Side-chain swaps in a nanobody against a DUF6388 family protein

The target was a DUF6388 family protein from Robbsia.

Target sequence: MSPEQLAEATRRFLEKNPKIANRIDMAAISDARQHDVSEDETRRFHIERAIGQQARMFNLDPYRYLLRLGVDDPAERERLSDAYDREAAQELGMTLEEYRKPTAAH

Starting nanobody, numbered sequentially and not by an antibody scheme: QVQLQESGGGLVQAGGSLRLSCAASEHTYWLPIVGWFRQAPGKEREFVAAINIVRDKTYYADSVKGRFTISRDNAKRTQYLQMSSLKPEDTAVYYCAALFFFLGENSPELEFYWGQGTQVTVSS

In silico complex, binder last:
């Protein structure tokens, strides 16, 4: 997913969830002072946490949730989702086919 | 940020069983895959078992299929590796692993977080 797509997905997430966005703003200010870190870094952390919580509510991993928000073209969403699965399979040392097989008896 | 703590390793006779546990220090909404790797002396670290906590799907290396079972208690943020019919070849340091999905500077990226490891020794 491109930087532009990610920025749009994040913007849409905050726009659709104004109470969450307000809590993120308030928490970013408070945590930056308490932990002596930048407001921007703390804000990113809270945004990422909130996206993860929402994705879990829809039974999606955060990447698929962001794809739904930031990529309007269904074919492009599928292509990016497929590329993500290939990377995950590579990190586990297996083929994409093995990664995608349904769970079955051993 | 996220810390992984293993427990349950030890010495066991061939044919025996052990249960490894790994707990995460906080909720891991961005960690879609958690699991176990192992490293024997003089060998490269190898995949053992994993679970995709979003899809509820399990994965096993061929060498452990039918003998090891991975499970997850999401409320406790804990994954378990039940090891049965242990062989001397299973002797290794077992690492809890989590495949962390994070927002990189330009795009989301995958990265492993590792526990400190727990020794499993299977005697003849």
């Amino acid at each position: 997913m491109s930087p532009e797509q990610l920025a749009e997905a994040t913007r849409r997430f905050l726009e659709k969830n104004p109470k969450i966005a307000n809590r993120i703003d308030m928490a970013a200010i408070s945590d930056a002072r308490q932990h002596d870190v930048s407001e921007d870094e703390t804000r990113r952390f809270h945004i990422e946490r909130a996206i993860g919580q929402q994705a879990r509510m829809f039974n999606l991993d955060p990447y698929r949730y962001l794809l739904r928000l930031g990529v309007d073209d269904p074919a492009e969403r599928e292509r990016l989702s497929d590329a993500y699965d290939r990377e995950a399979a590579q990190e586990l040392g297996m083929t994409l086919e093995e990664y995608r097989k349904p769970t079955a008896a051993h | 940020q996220v810390q992984l703590q293993e427990s349950g390793g030890g010495l066991v006779q061939a044919g025996g069983s052990l249960r490894l546990s790994c707990a995460a220090s906080e909720h891991t909404y961005w960690l879609p895959i958690v699991g176990w790797f192992r490293q024997a002396p003089g060998k490269e670290r190898e995949f053992v078992a994993a679970i995709n906590i979003v899809r509820d799907k399990t994965y096993y290396a061929d060498s452990v299929k039918g003998r090891f079972t991975i499970s997850r208690d999401n409320a406790k943020r804990t994954q378990y590796l039940q090891m049965s019919s242990l062989k001397p070849e299973d002797t290794a340091v077992y690492y809890c692993a989590a495949l962390f999905f994070f927002l990189g500077e330009n795009s989301p990226e995958l990265e492993f977080y590792w526990g400190q490891g727990t020794q499993v020794t299977v005697s003849s």

All structures and outcomes described here were computed, so they are predictions of binding and not measurements.

The first design combined Y29L and I33W in CDR1, where Y29 lay against the target's G52 and Q53, and I33 against its L92 and Y99. It ranked worse, and the starting sequence remained the template, the best design so far. No reliable binding pose emerged. Tryptophan may have been too bulky, but the loss of the tyrosine could also have been responsible.

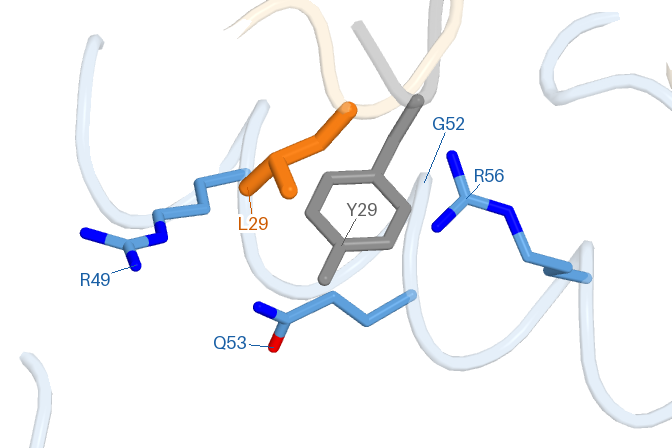
Y29L beside target R49, G52, Q53 and R56, with the old side chain gray, the new one orange and target residues blue. The close-ups each come from a single predicted structure, whose polar contacts are dashed; the text counts only contacts that most of the models share.

The second design carried P32I in CDR1 with S107G and P108L in CDR3. P32 and S107 grazed target Y84 and M1, respectively, while P108 rested on M1 and Y63. The predicted effect was positive, and this became the template. I32 met target D61 and P62, and L108 added a contact with L66 and a backbone hydrogen bond to M1. Replacing proline frees a backbone amide, which may have helped, although no swap was isolated.

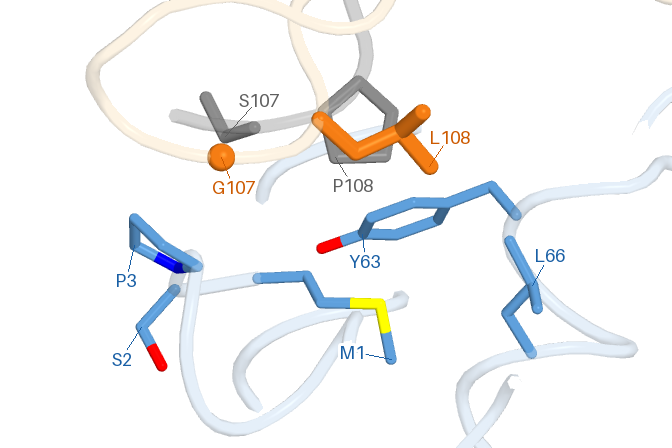
P108L and S107G with target M1, S2, P3, Y63 and L66.

In CDR2, N52Y and I53Y replaced residues that only brushed target Y99 and R56, respectively. The calculation disfavored the pair. Y52 hydrogen-bonded to target D61 and Y53 lay against R56, but L108 lost its backbone bond to M1. Accommodating two large rings may have shifted the binder.

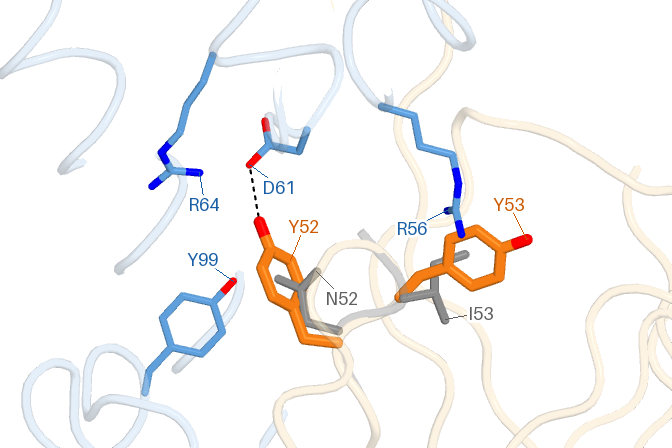
N52Y and I53Y with target R56, D61, R64 and Y99.

N52R was then paired with F112L, which removed a CDR3 ring lying on target E91. This design ranked better and was carried forward. R52 reached across to pack on target Y99, whereas L112 made only glancing contact. Binder L99 and L110 gained contacts with target E91 and A88, and binder R55 no longer sat near the similarly charged R64. Any of these adjustments could have contributed.

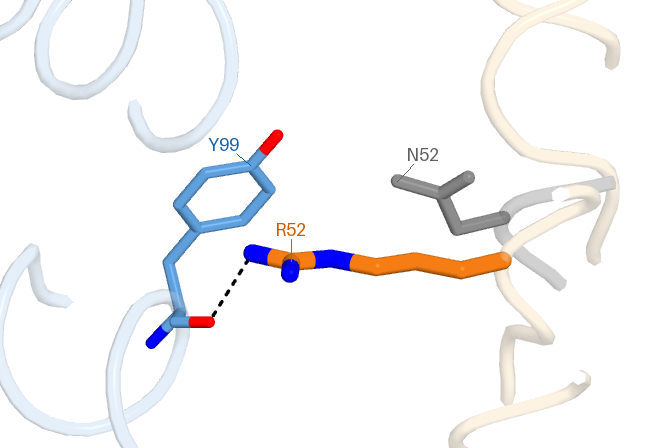
N52R with target Y99.

F101L was made alone, at a CDR3 residue that touched target Y63 and Y84. The predicted effect was strongly positive, giving a new template. Leucine kept Y63 but released Y84. Elsewhere, binder T28 settled on target F45 and binder Y60 formed a backbone bond to target T103, while Y29 lost its contacts. The smaller side chain probably let the whole nanobody seat differently.

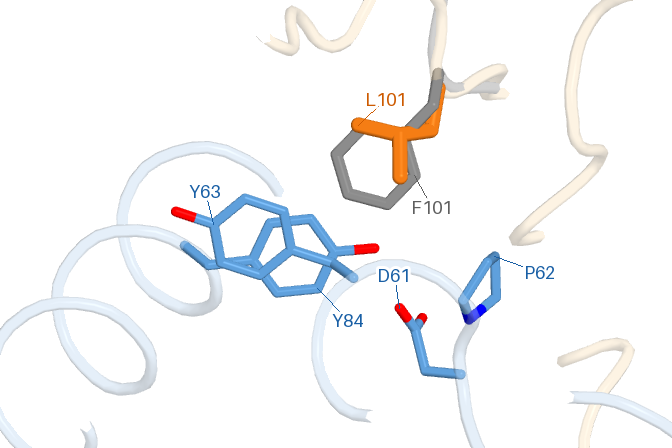
F101L with target D61, P62, Y63 and Y84.

The next design joined I33V, R55D and N106G, one in each CDR. I33 contacted target L92 and Y99, R55 leaned on N59, and N106 skimmed M1 and P3. The ranking was essentially unchanged, and the template stood. Valine retained only L92 and aspartate had no stable partner, suggesting that the lost contacts mattered little.

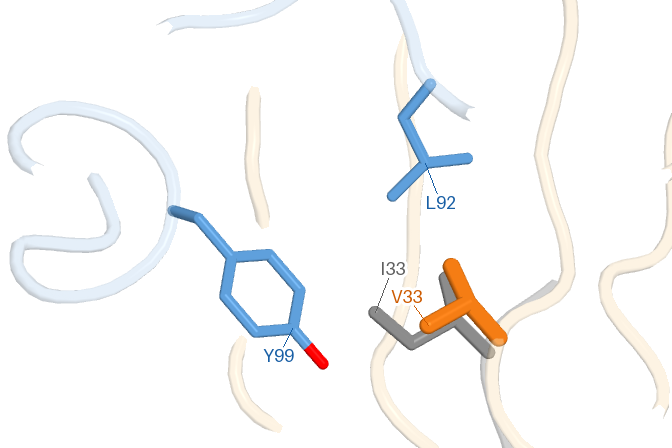
I33V with target L92 and Y99.

I33V was tried again with V34A, at a CDR1 position lacking a steady target contact, and L103T, at a CDR3 residue resting on target L6. The calculation favored this design, and all three swaps entered the template. V33 again held L92, and A34 stayed clear of the target. Binder T103 packed on target R44, bonded to it through the backbone, and hydrogen-bonded to E48. A polar residue plausibly suited this charged patch, though its contribution was not separated from the others.

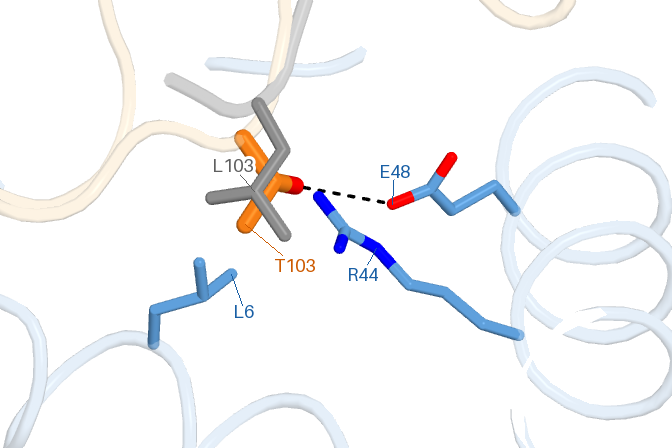
L103T with target L6, R44 and E48.

N106G on its own removed a side chain that just reached target M1, S2 and P3. The predicted effect was neutral, and the swap was not kept. Glycine made the same faint contacts, so the asparagine appeared dispensable.

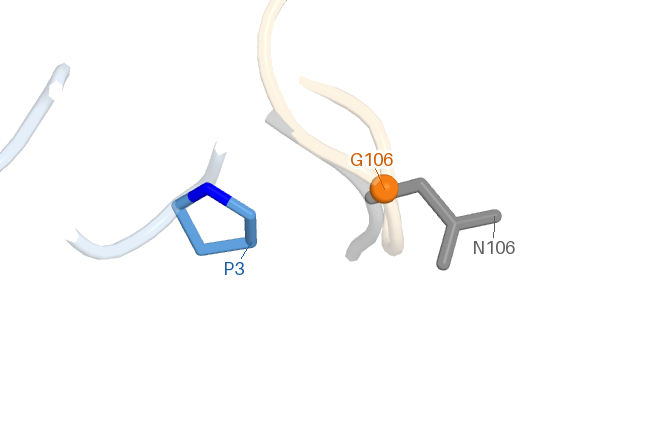
N106G with target P3.

L101H put a polar ring in place of the leucine against target Y63. It ranked worse. Histidine touched both Y63 and Y84, and binder R52 gained a salt bridge to target D61, but L110 lost Y84 and L108 lost L6. Both rings tried at 101 reached Y84 and both ranked below leucine, suggesting that a ring there interfered with the fit of its neighbors.

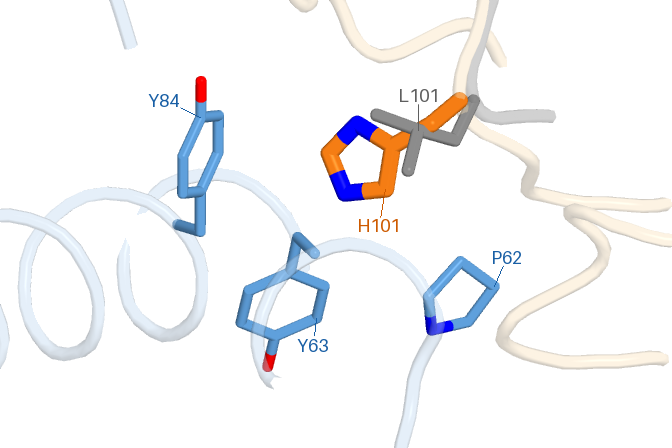
L101H with target P62, Y63 and Y84.

T28S and R55D altered the CDR1 contact with target F45 and the CDR2 contact with N59. The calculation was indifferent, and neither was retained. Serine still lay on F45, while aspartate again found no partner. Neither the threonine methyl group nor the positive charge at 55 seemed necessary.

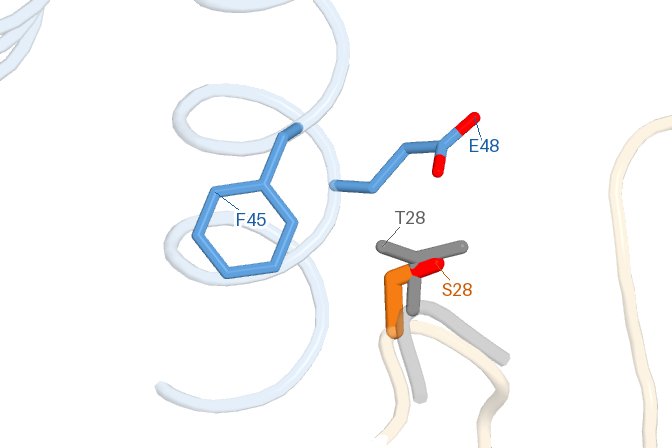
T28S with target F45 and E48.

L99S and L112G shortened two CDR3 leucines, the first touching target A88 and E91 and the second now lying on E91. The pair was strongly disfavored, and no dependable pose was obtained. The leucines probably supplied nonpolar cover for this target helix, or supported the loop itself, in a way that serine and glycine could not.

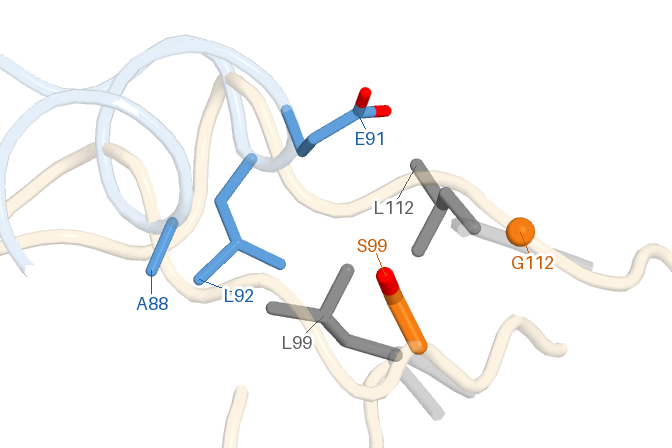
L99S and L112G, laid onto the template's pose, with target A88, E91 and L92.

K57G removed a CDR2 lysine that by now only grazed target P102. The design ranked level with the template and was set aside. Glycine remained at the edge of P102, so the lysine probably contributed little.

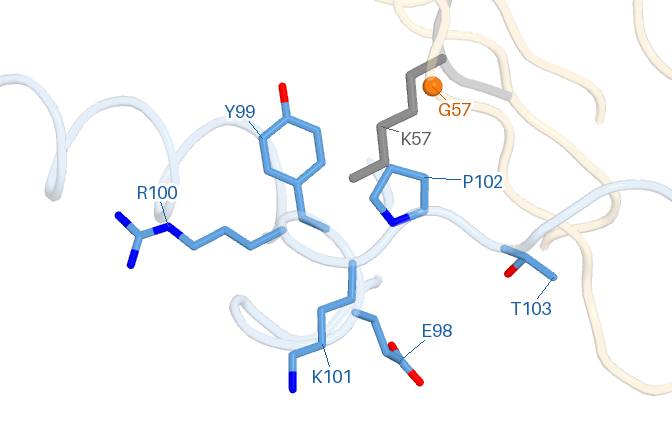
K57G with target residues E98 to T103.

K57W enlarged the same residue, together with N106L at the light contact with the target's N-terminus. Again the ranking hardly moved, and the template was kept. Tryptophan packed on target R100 and P102, while leucine stayed peripheral. Added contact with the target's presumably flexible tail seemed to offer little.

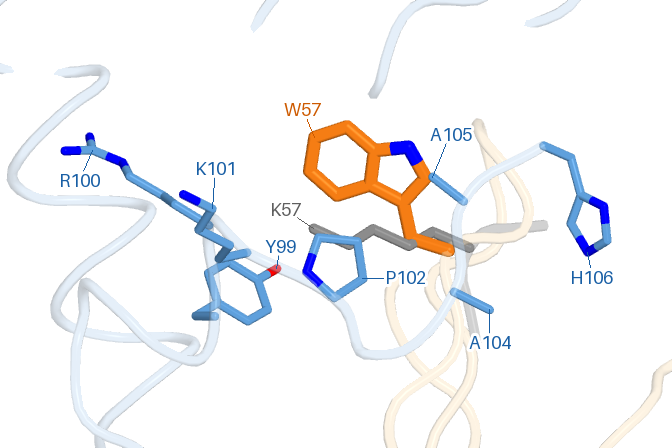
K57W with target Y99 to P102 and A104 to H106.

R52M, T103Q and L108V were introduced together. In the template, R52 packed on target Y99 and bonded to its backbone, despite lying near the positive R64. T103 engaged target R44 and E48, and L108 covered M1, L6 and Y63. The combination was expected to hurt binding. Methionine kept the Y99 packing without the hydrogen bond, and glutamine held E48 and reached L6 but lost R44. Valine preserved the leucine's partners and bonded to the M1 backbone. The missing bonds to Y99 and R44 were plausible causes, though neither was isolated.

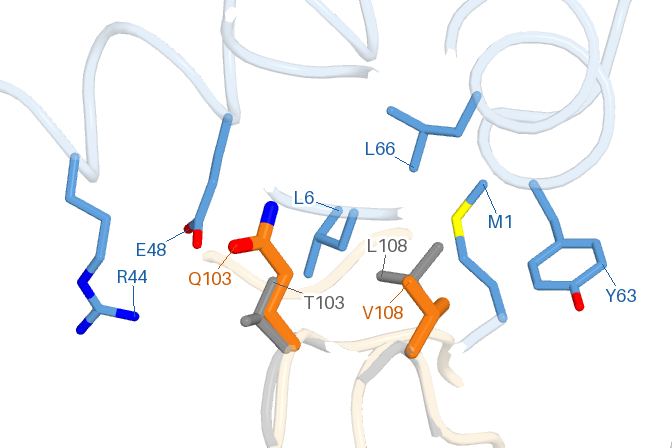
L108V and T103Q with target M1, L6, R44, E48, Y63 and L66.

T103Q, at the same charged patch, was next paired with T58Y in CDR2, where threonine brushed target H106. The design ranked about the same and was not adopted. Q103 this time hydrogen-bonded to R44 and touched L6, while Y58 formed backbone bonds with target T103 and A104 and lay on A105 and H106. Glutamine could thus be tolerated, unless the new tail contacts masked a cost.

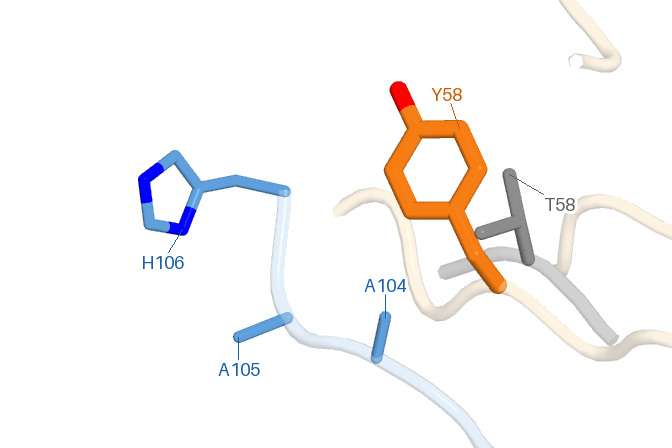
T58Y with target A104, A105 and H106.

T28S, A34G and K57A trimmed residues that, respectively, rested on target F45, had no steady partner, and skimmed P102. No appreciable effect was predicted, and the template stayed. Serine kept F45, glycine remained out of contact and alanine packed on P102, consistent with little need for bulk at these sites.

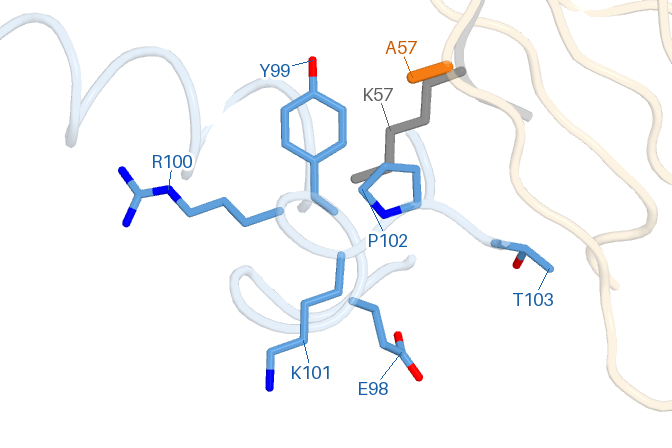
K57A with target residues E98 to T103.

Y59T in CDR2 was combined with L99G and L112I. Y59 lay on target M94 and Y99 and bonded to the backbone of the latter, while the leucines covered A88 and E91. This design ranked far worse. T59 only grazed target E98 and K101, and G99 lost contact, although I112 packed on E91 and L92. Both designs that shortened binder L99 fared poorly, pointing to that leucine, but the lost tyrosine could have mattered as much here.

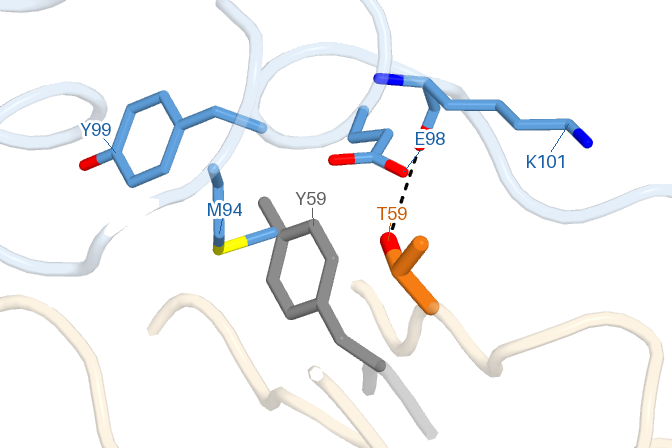
Y59T with target M94, E98, Y99 and K101.

E105G removed a CDR3 glutamate that lay only loosely near target P3. The predicted effect was negligible, and the swap was dropped. Glycine was equally peripheral, suggesting no important role for the charge.

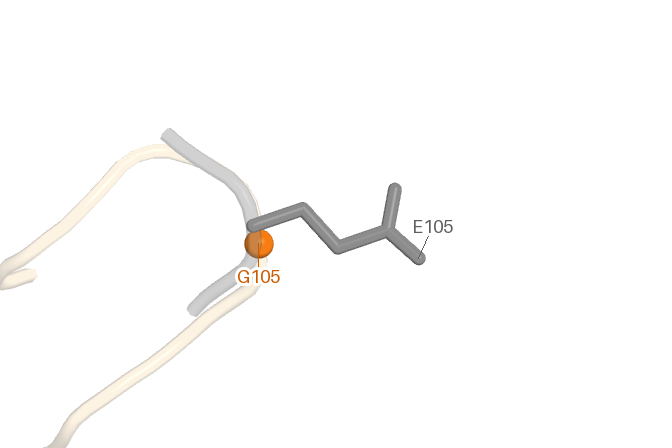
E105G, with no target residue close enough to be drawn.

The best design overall was the template established by the seventh design, carrying P32I, I33V, V34A, N52R, F101L, L103T, S107G, P108L and F112L. It ranked far better than the start, and its interface was predicted with confidence.

Its sequence was: QVQLQESGGGLVQAGGSLRLSCAASEHTYWLIVAGWFRQAPGKEREFVAAIRIVRDKTYYADSVKGRFTISRDNAKRTQYLQMSSLKPEDTAVYYCAALFLFTGENGLELELYWGQGTQVTVSS

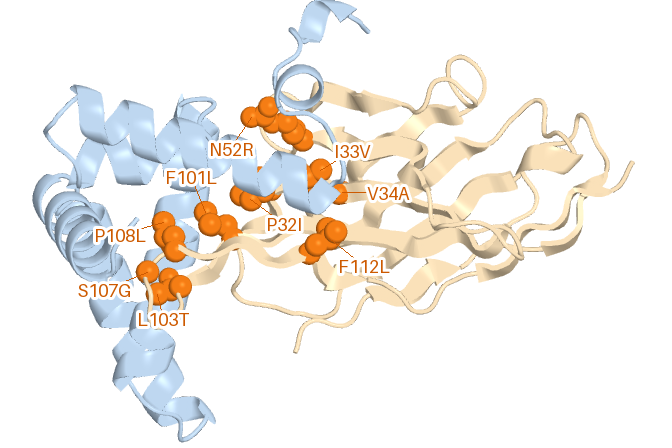
The final complex, with the target pale blue, the binder pale orange and side chains that differ from the start as orange spheres.

The predictions favored a largely nonpolar CDR3, with leucine at 101 against target Y63, at 108 against M1, L6 and Y63, and at 99, 110 and 112 along the helix from Y84 to E91. Polar residues were favored alongside it, with threonine at 103 for target R44 and E48, and arginine at 52 and tyrosine at 59 for target Y99. Binder W30 contacted target E48, I51, G52, P62 and L66 in both the starting and final designs, but was never swapped.

Binder positions 28, 55, 57, 105 and 106 appeared tolerant, and extra contacts with the target's C-terminal tail brought no predicted gain. The clearest single lesson was to avoid phenylalanine or histidine at 101. On the evidence of combined swaps, the predictions also argued against shortening L99, removing Y59, placing tyrosines at both 52 and 53, or pairing Y29L with a tryptophan at 33.